Binder mutations against a DUF1857 domain-containing protein

The target is a DUF1857 domain-containing protein from Chitinibacteraceae.

Target sequence: MHYEHLIQINDPADPMLTPLSRQQLWRGLLRRVERPGEFLVGVEAVRIVERGEGWLKREMQLGNLLVCDHVRFEHLHSVHFDTAPSEQHQGGSMHMQIEEPSEGALFVRFSYHTPLLEDGQYNAEEAQLIDYVKHAYRDTDVDAIRWIRELAETGELDGEG

Starting minibinder sequence: MKKKKDFYELLEELKEKDPPEAIRFLRSFLQYAFFYSPEIVELYRKLEDGDFDEEDYERLKEFFAKR

A model of the two together, with the target as the first chain:
Amino acid sequence: MHYEHLIQINDPADPMLTPLSRQQLWRGLLRRVERPGEFLVGVEAVRIVERGEGWLKREMQLGNLLVCDHVRFEHLHSVHFDTAPSEQHQGGSMHMQIEEPSEGALFVRFSYHTPLLEDGQYNAEEAQLIDYVKHAYRDTDVDAIRWIRELAETGELDGEG
Amino acid sequence: MKKKKDFYELLEELKEKDPPEAIRFLRSFLQYAFFYSPEIVELYRKLEDGDFDEEDYERLKEFFAKR
């Protein structure tokens, strides 16, 4: 399955919307990587097991599921997650891309790639349920952006870091 | 780290009307696990739609009791 969606961050035509700087947005996306428990319910533990230039590896306990991923950064541009397969799940990837098609008009494009259902081992009922999975993906990302805005409003994204 | 809720604490919230924490947990599970189960997705739909009953609670509890 491949799915992507776009969330508008700034709208220069809407004076009621407080804009985020690209730097604030970037720090918010990094916080999603470093502190996933602030963004997601059910994160019981997170450990950064290794870190290098432009990447890190995480182990994250989510309920009865252990998630191990490799996160790659393009400073001020993108964050990419590769989730390793295990006996509990097949793995996949997620990408967060900052886009600015015109000055001050910031967006984040979220892209998901998963081997689930790609080989045609699903019935028509399963195909109908895929839309609910896509809704879950989108709603989680919408909630993440809402939290990033709240962090920015309290000044938590304005510093060094 | 914040105090974590174990999965029994999350399941107990499902007995409440409109259990937002359990709904968000199921979203996290779907997103990060990259796992598709028609049963878990159907239970998620019932939670969001307000159709979730005691039998559904037991089904979800049994799902998370596996391995």
């Amino acid at each position: 399955m491949h799915y992507e969606h776009l969330i508008q961050i700034n709208d220069p035509a809407d004076p009621m919307l407080t804009p985020l700087s690209r730097q604030q947005l970037w720090r918010g996306l990094l916080r999603r990587v470093e502190r996933p428990g602030e963004f997601l319910v059910g994160v019981e533990a997170v450990r950064i097991v290794e870190r290098g230039e432009g990447w890190l590896k995480r182990e994250m306990q989510l309920g009865n599921l252990l998630v191990c991923d490799h996160v790659r950064f393009e400073h001020l541009h993108s964050v990419h997650f590769d989730t390793a397969p295990s006996e509990q799940h097949q793995g996949g990837s997620m990408h967060m891309q900052i886009e600015e098609p015109s000055e001050g008009a910031l967006f984040v494009r979220f892209s998901y790639h998963t081997p689930l259902l790609e080989d045609g081992q699903y019935n028509a009922e399963e195909a109908q349920l895929i839309d609910y999975v896509k809704h879950a993906y989108r709603d989680t990302d919408v909630d993440a952006i809402r939290w990033i805005r709240e962090l920015a409003e309290t000044g938590e994204l304005d510093g060094e870091g | 780290m914040k105090k974590k809720k174990d999965f029994y604490e999350l399941l107990e919230e499902l007995k409440e009307k409109d259990p937002p924490e359990a709904i968000r947990f199921l979203r996290s599970f779907l997103q990060y696990a990259f796992f598709y189960s028609p049963e878990i997705v159907e239970l998620y739909r019932k939670l969001e739609d307000g159709d979730f009953d005691e039998e559904d609670y037991e089904r979800l509890k049994e799902f998370f009791a596996k391995r």

Every structure and every effect on binding described here is a computed prediction, not a measurement.

The first variant changes the binder's alanine 33 to proline, phenylalanine 34 to threonine and valine 41 to isoleucine. The modelled interface holds level, so the starting design remains the current lead. Thr34 trades the phenyl ring's broad contact with target Thr83, Gly91 to Ser93 and Thr114 for His89. The binder shifts, and Pro33 reaches target Gly91 and Thr114 while Ile41 adds Leu116, perhaps compensating.

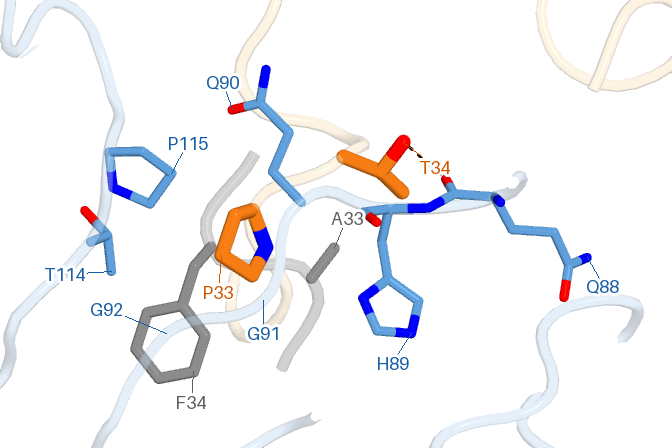
Phenylalanine 34 to threonine and alanine 33 to proline near target His89, Gly91 and Thr114, with the old binder laid onto the new pose (old side chains gray, new orange, target blue). In every panel, a dashed line is a polar contact in that particular model; the description keeps to bonds found in a majority of the models.

With phenylalanine 7 to leucine, leucine 30 to methionine and phenylalanine 64 to glutamate, the modelled interface deteriorates. No reliable placement is found for the binder. The original residues only graze the target, so their contacts do not explain the loss.

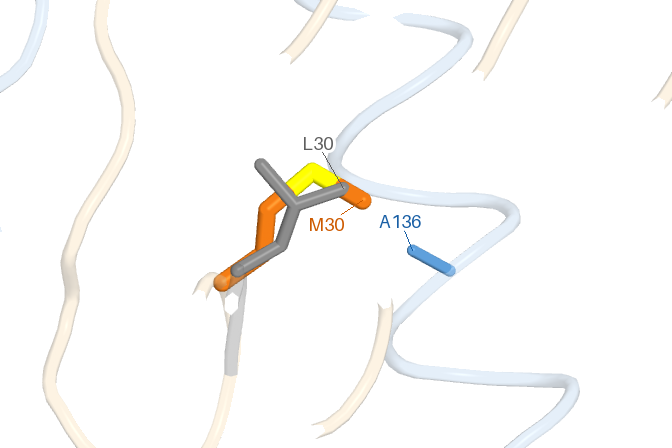
Leucine 30 to methionine beside target Ala136.

Alanine 33 to serine, tyrosine 36 to histidine and lysine 66 to threonine leave the modelled interface about the same. His36 keeps an aromatic ring against target Leu116, adds Val133 and hydrogen bonds to Tyr137, while Ser33 and Thr66 only brush the surface. The added contacts bring no net benefit.

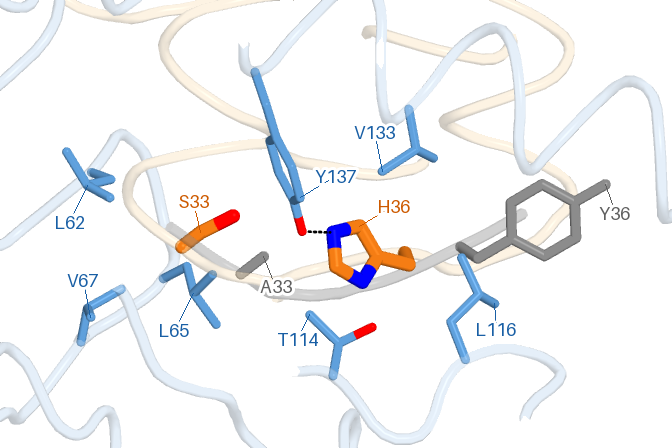
Tyrosine 36 to histidine and alanine 33 to serine near target Leu65, Leu116 and Tyr137.

Next come phenylalanine 25 to leucine, arginine 27 to glutamine and phenylalanine 34 to isoleucine, and the modelled interface is essentially unchanged. Leu25 retains only target Val41, Gln27 gives up the salt bridge to target Asp139, and Ile34 moves to target Ala136. Why these losses cost so little is unclear.

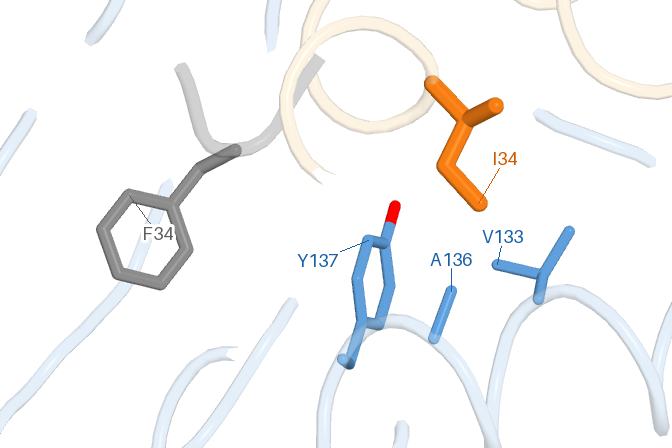
Phenylalanine 34 to isoleucine near target Val133, Ala136 and Tyr137, with the old binder laid onto the new pose.

Changing methionine 1 to phenylalanine, leucine 10 to serine and alanine 33 to serine makes little difference to the modelled interface. Position 1 has no lasting contact either way, and position 10 loses only a faint one. Ser33 forms a backbone hydrogen bond with target His89.

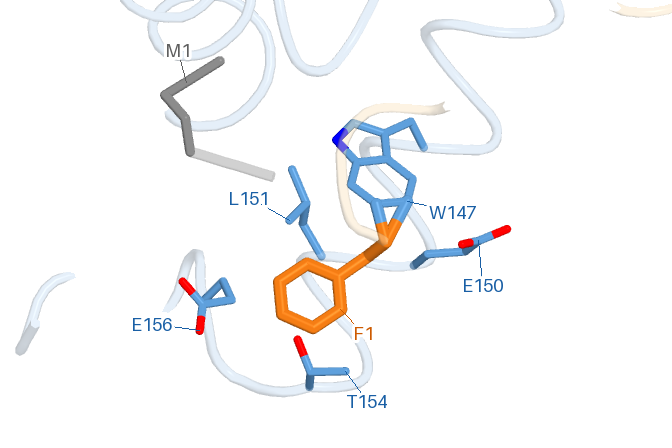
Methionine 1 to phenylalanine, shown with target Trp147 and Leu151, with the old binder laid onto the new pose.

After phenylalanine 25 to glutamate, glutamine 31 to serine and arginine 45 to isoleucine, the modelled interface deteriorates, leaving the binder's position uncertain. In the lead, Gln31 hydrogen bonds to target Tyr112 and Asp141, which serine is probably too short to reach. Glu25 would also bring a charge to the nonpolar target Val41 and Leu62. Either could be responsible.

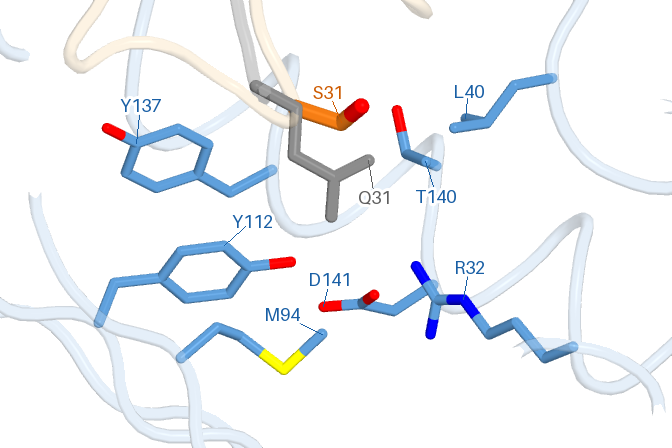
Glutamine 31 to serine near target Tyr112, Tyr137 and Asp141.

The next variant combines glutamate 21 to phenylalanine, phenylalanine 35 to lysine and tyrosine 36 to glutamate. The modelled interface deteriorates, and no dependable complex emerges. Two neighboring aromatic residues in the binder's loop become charged, and a carboxylate is probably a poor substitute for the ring resting on target Leu116.

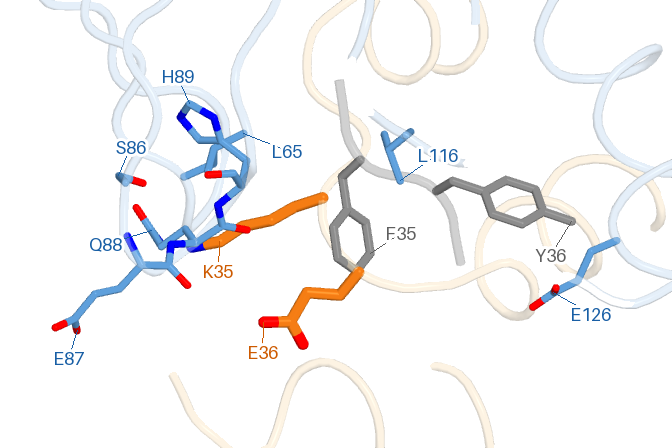
Tyrosine 36 to glutamate and phenylalanine 35 to lysine near target Gln88 and Leu116, with the variant laid onto the earlier pose.

Serine 28 to alanine, glutamine 31 to leucine and alanine 33 to proline keep the modelled interface steady. Leu31 loses glutamine's hydrogen bonds but still lies against target Tyr112, Tyr137 and Thr140, and adds Leu40. Filling this space may therefore matter as much as hydrogen bonding. Ala28 makes lighter contact than serine, while Pro33 settles against target Leu65, Val67 and His89.

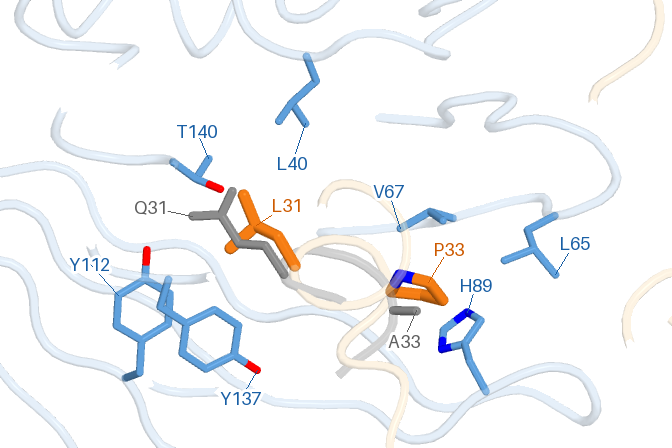
Glutamine 31 to leucine and alanine 33 to proline near target Tyr112, Tyr137, Leu65 and His89.

When the mutations are leucine 30 to methionine, glutamine 31 to glutamate and lysine 66 to arginine, the modelled interface deteriorates. The binder has no trustworthy placement. Glutamate keeps glutamine's shape but would put a negative charge beside target Asp141, a plausible source of repulsion. However, Met30 has now featured in two setbacks and may contribute.

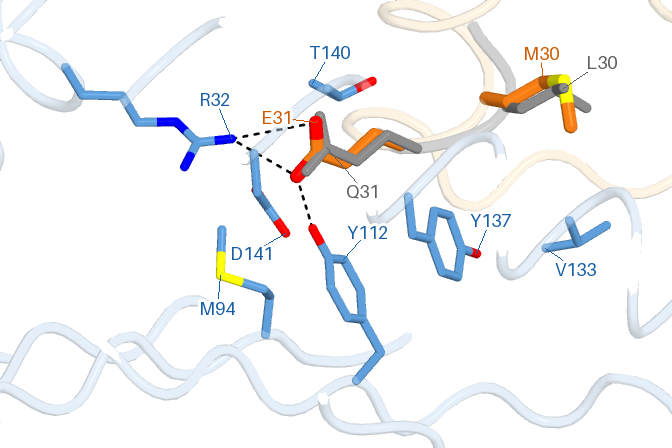
Glutamine 31 to glutamate and leucine 30 to methionine near target Tyr112, Tyr137 and Asp141.

Glutamate 21 to arginine, phenylalanine 25 to leucine and arginine 45 to alanine produce no clear change in the modelled interface. Arg21 and Leu25 both rest on target Val41, although leucine again loses Gly42, Leu62 and Gly63. Ala45 still meets target Tyr132, suggesting that this contact does not need a long, charged side chain.

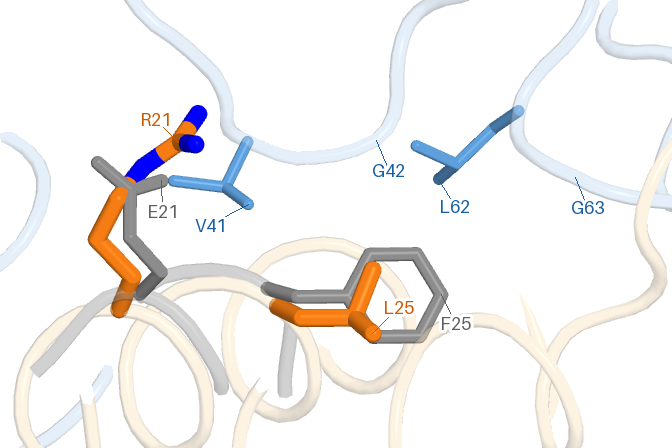
Phenylalanine 25 to leucine and glutamate 21 to arginine near target Val41 and Leu62.

With glutamate 21 to aspartate, arginine 27 to leucine and phenylalanine 34 to glutamine, the modelled interface deteriorates and the docking becomes unreliable. Leu27 cannot pair with target Asp139, but an earlier variant tolerates losing that salt bridge. A flexible amide may be a poor replacement for the ring lying across target Gly91 to Ser93.

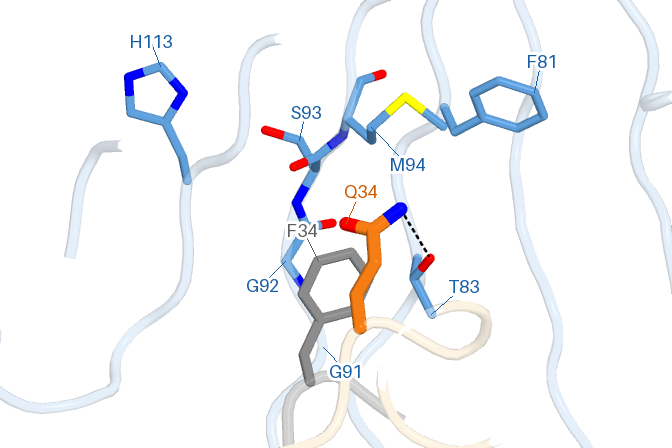
Phenylalanine 34 to glutamine near target Thr83, Gly92 and Met94.

Phenylalanine 34 to tyrosine, tyrosine 36 to asparagine and phenylalanine 64 to glutamine follow, and the modelled interface deteriorates. No clear binding position remains. The added hydroxyl at 34 may be hard to accommodate near target Thr83 and Thr114, while Asn36 offers Leu116 less surface than a ring. These effects cannot be separated.

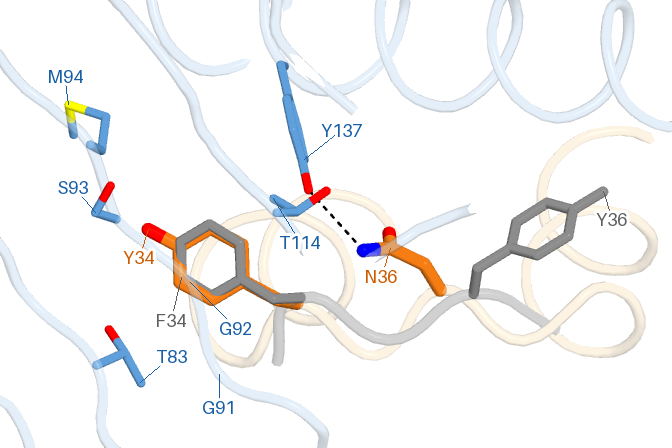
Phenylalanine 34 to tyrosine and tyrosine 36 to asparagine near target Thr83, Thr114 and Tyr137.

Another variant carries glutamate 21 to isoleucine, arginine 27 to tyrosine and phenylalanine 34 to glutamate. Its modelled interface deteriorates, with no convincing fit to the target. Burying a carboxylate in the uncharged site that holds Phe34 is likely costly, and Tyr27 removes the positive partner of target Asp139.

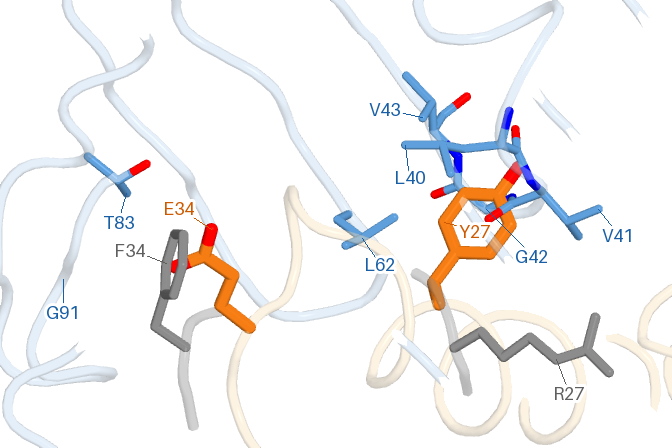
Phenylalanine 34 to glutamate and arginine 27 to tyrosine, shown with target Leu40, Leu62 and Thr83, with the variant laid onto the earlier pose.

With lysine 5 to isoleucine, tyrosine 32 to asparagine and alanine 33 to proline, the modelled interface improves greatly. This variant becomes the current lead, and all three mutations carry forward. Ile5 lies against target Glu44 and makes a backbone hydrogen bond with it. Asn32 keeps target Leu40 but releases Met60, and Pro33 fits against target Leu65, Val67 and His89. Elsewhere, the binder's Phe7 gains target Leu62 and its Phe34 gains Tyr112. A smaller residue followed by a rigid proline may seat the loop better, although Pro33 brings no gain in its two earlier combinations.

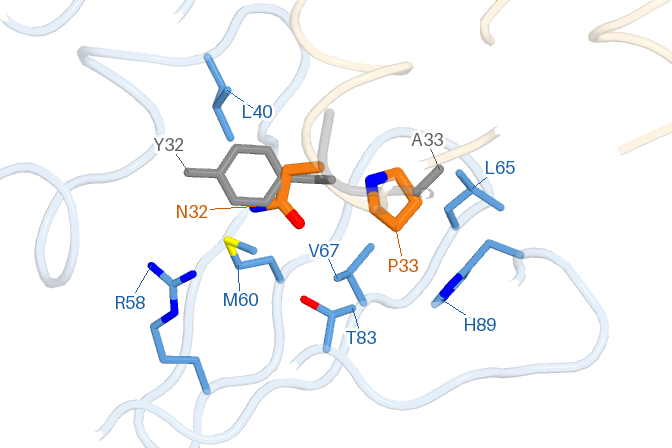
Tyrosine 32 to asparagine and alanine 33 to proline near target Leu40, Met60, Leu65 and His89.

On this new lead, lysine 2 to tyrosine, valine 41 to isoleucine and lysine 66 to asparagine make the modelled interface deteriorate sharply. The binder cannot be placed reliably. Neither lysine has a stable target contact, and Ile41 is tolerated against target Leu129 and Val133 in the first variant, so the contacts offer no clear explanation.

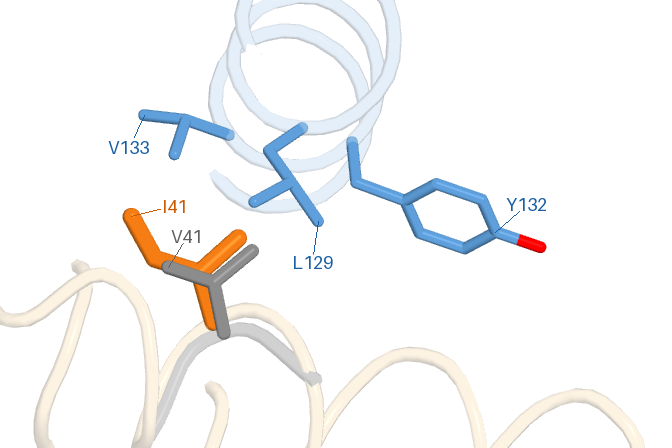
Valine 41 to isoleucine near target Leu129, Tyr132 and Val133.

After phenylalanine 7 to leucine, phenylalanine 25 to tyrosine and phenylalanine 34 to threonine, the modelled interface deteriorates heavily and loses its defined arrangement. In the lead, Phe7 covers target Leu62 and Gly63, Phe25 meets target Val41 and Gly42, and Phe34 spans Thr83 to Met94, Tyr112 and Thr114. Thr34 is tolerated earlier in a shifted complex, so altering all three rings together may be the problem.

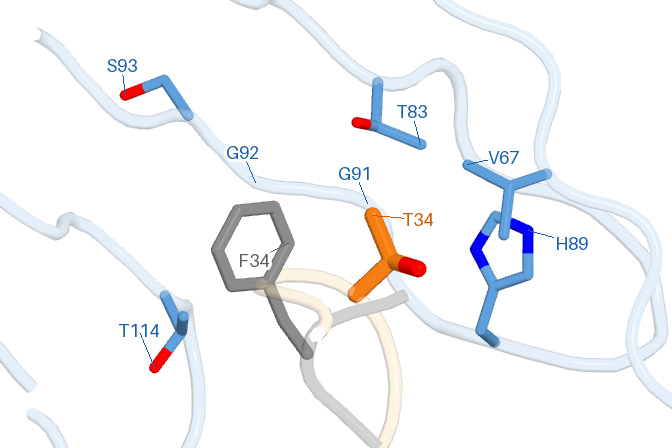
Phenylalanine 34 to threonine near target Thr83, Gly92 and Thr114.

Lysine 4 to serine, valine 41 to lysine and arginine 67 to isoleucine come next. The modelled interface deteriorates severely, with no credible docking. Positions 4 and 67 only skim the target, so the likeliest cause is Lys41, which would bring a charge against the hydrophobic target Leu129 and Val133.

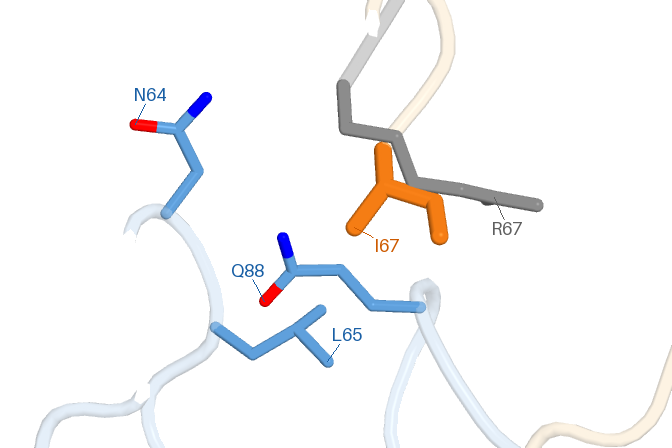
Arginine 67 to isoleucine near target Asn64, Leu65 and Gln88, with the variant laid onto the earlier pose.

With proline 33 to leucine, glutamate 48 to proline and aspartate 49 to glutamate, the modelled interface deteriorates markedly and the placement becomes doubtful. Leucine may be too bulky beside target Leu65, Val67 and His89. Pro48 removes a like charge near target Asp139, but probably disturbs the binder's second helix, which faces target Tyr132.

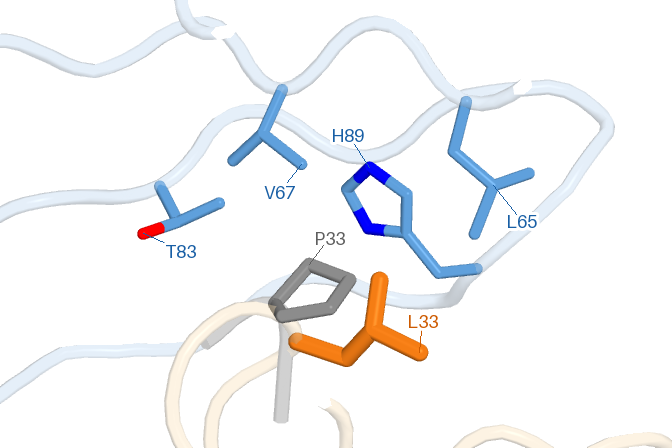
Proline 33 to leucine near target Leu65, Val67 and His89.

Changing leucine 10 to valine, glutamate 21 to phenylalanine and arginine 24 to lysine improves the modelled interface greatly, and all three are kept in the current lead. Where Glu21 hardly reaches target Val41, Phe21 lays a nonpolar ring against it, and Lys24 keeps arginine's contact there. Val10 has no stable contact, but the nearby Tyr8 now meets target Glu44 and hydrogen bonds to the backbone of Gly63. Meanwhile, the binder's Ile5 leaves target Glu44, and its Arg27 loses a salt bridge with target Asp143. Better coverage of target Val41 and the rearranged N-terminal loop may explain the gain, though no mutation is isolated and Phe21 also occurs in an earlier setback.

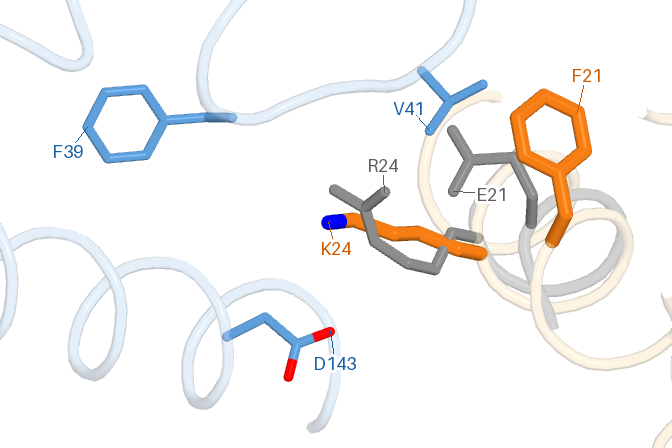
Arginine 24 to lysine and glutamate 21 to phenylalanine near target Phe39, Val41 and Asp143.

This variant is the best overall, with a confidently modelled interface far better than the start. It carries Ile5, Val10, Phe21, Lys24, Asn32 and Pro33.

Final minibinder sequence: MKKKIDFYEVLEELKEKDPPFAIKFLRSFLQNPFFYSPEIVELYRKLEDGDFDEEDYERLKEFFAKR

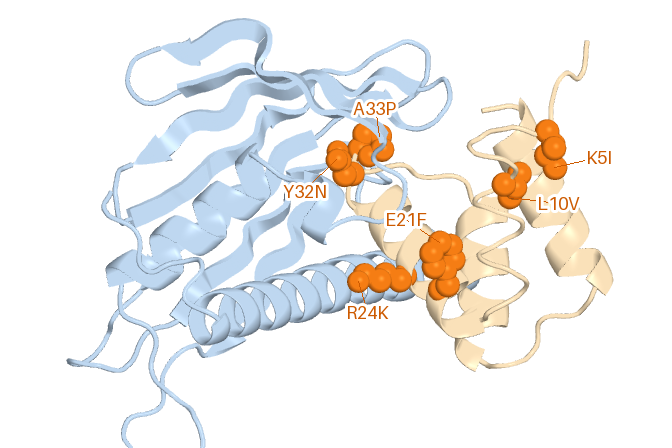
The final complex, with the target pale blue, the binder pale orange and the side chains that differ from the start as orange spheres.

The predictions favor a binder that covers this target's nonpolar patches, although every preference is inferred from mutations made in groups. Phe21, Lys24 and Phe25 gather around target Val41, and Phe7 and Tyr8 cover the stretch around target Gly63. Position 31 suits a neutral side chain long enough to reach target Tyr112 and Tyr137, either glutamine or leucine. The following loop does best with Asn32 by target Leu40, the compact Pro33 by Leu65 and Val67, and Phe34 across Gly91 to Met94. An aromatic ring at 36 suits target Leu116, and valine at 41 suits Leu129 and Val133, with Tyr44 resting on target Tyr132 and Ala136. Arg27 pairs with target Asp139, though that bridge is not always required.

The predictions argue against charged residues at binder positions 25, 31, 34, 36 and 41. More tentatively, they disfavor serine at 31, a bulky residue at 33, glutamine or tyrosine at 34, and proline within the second helix.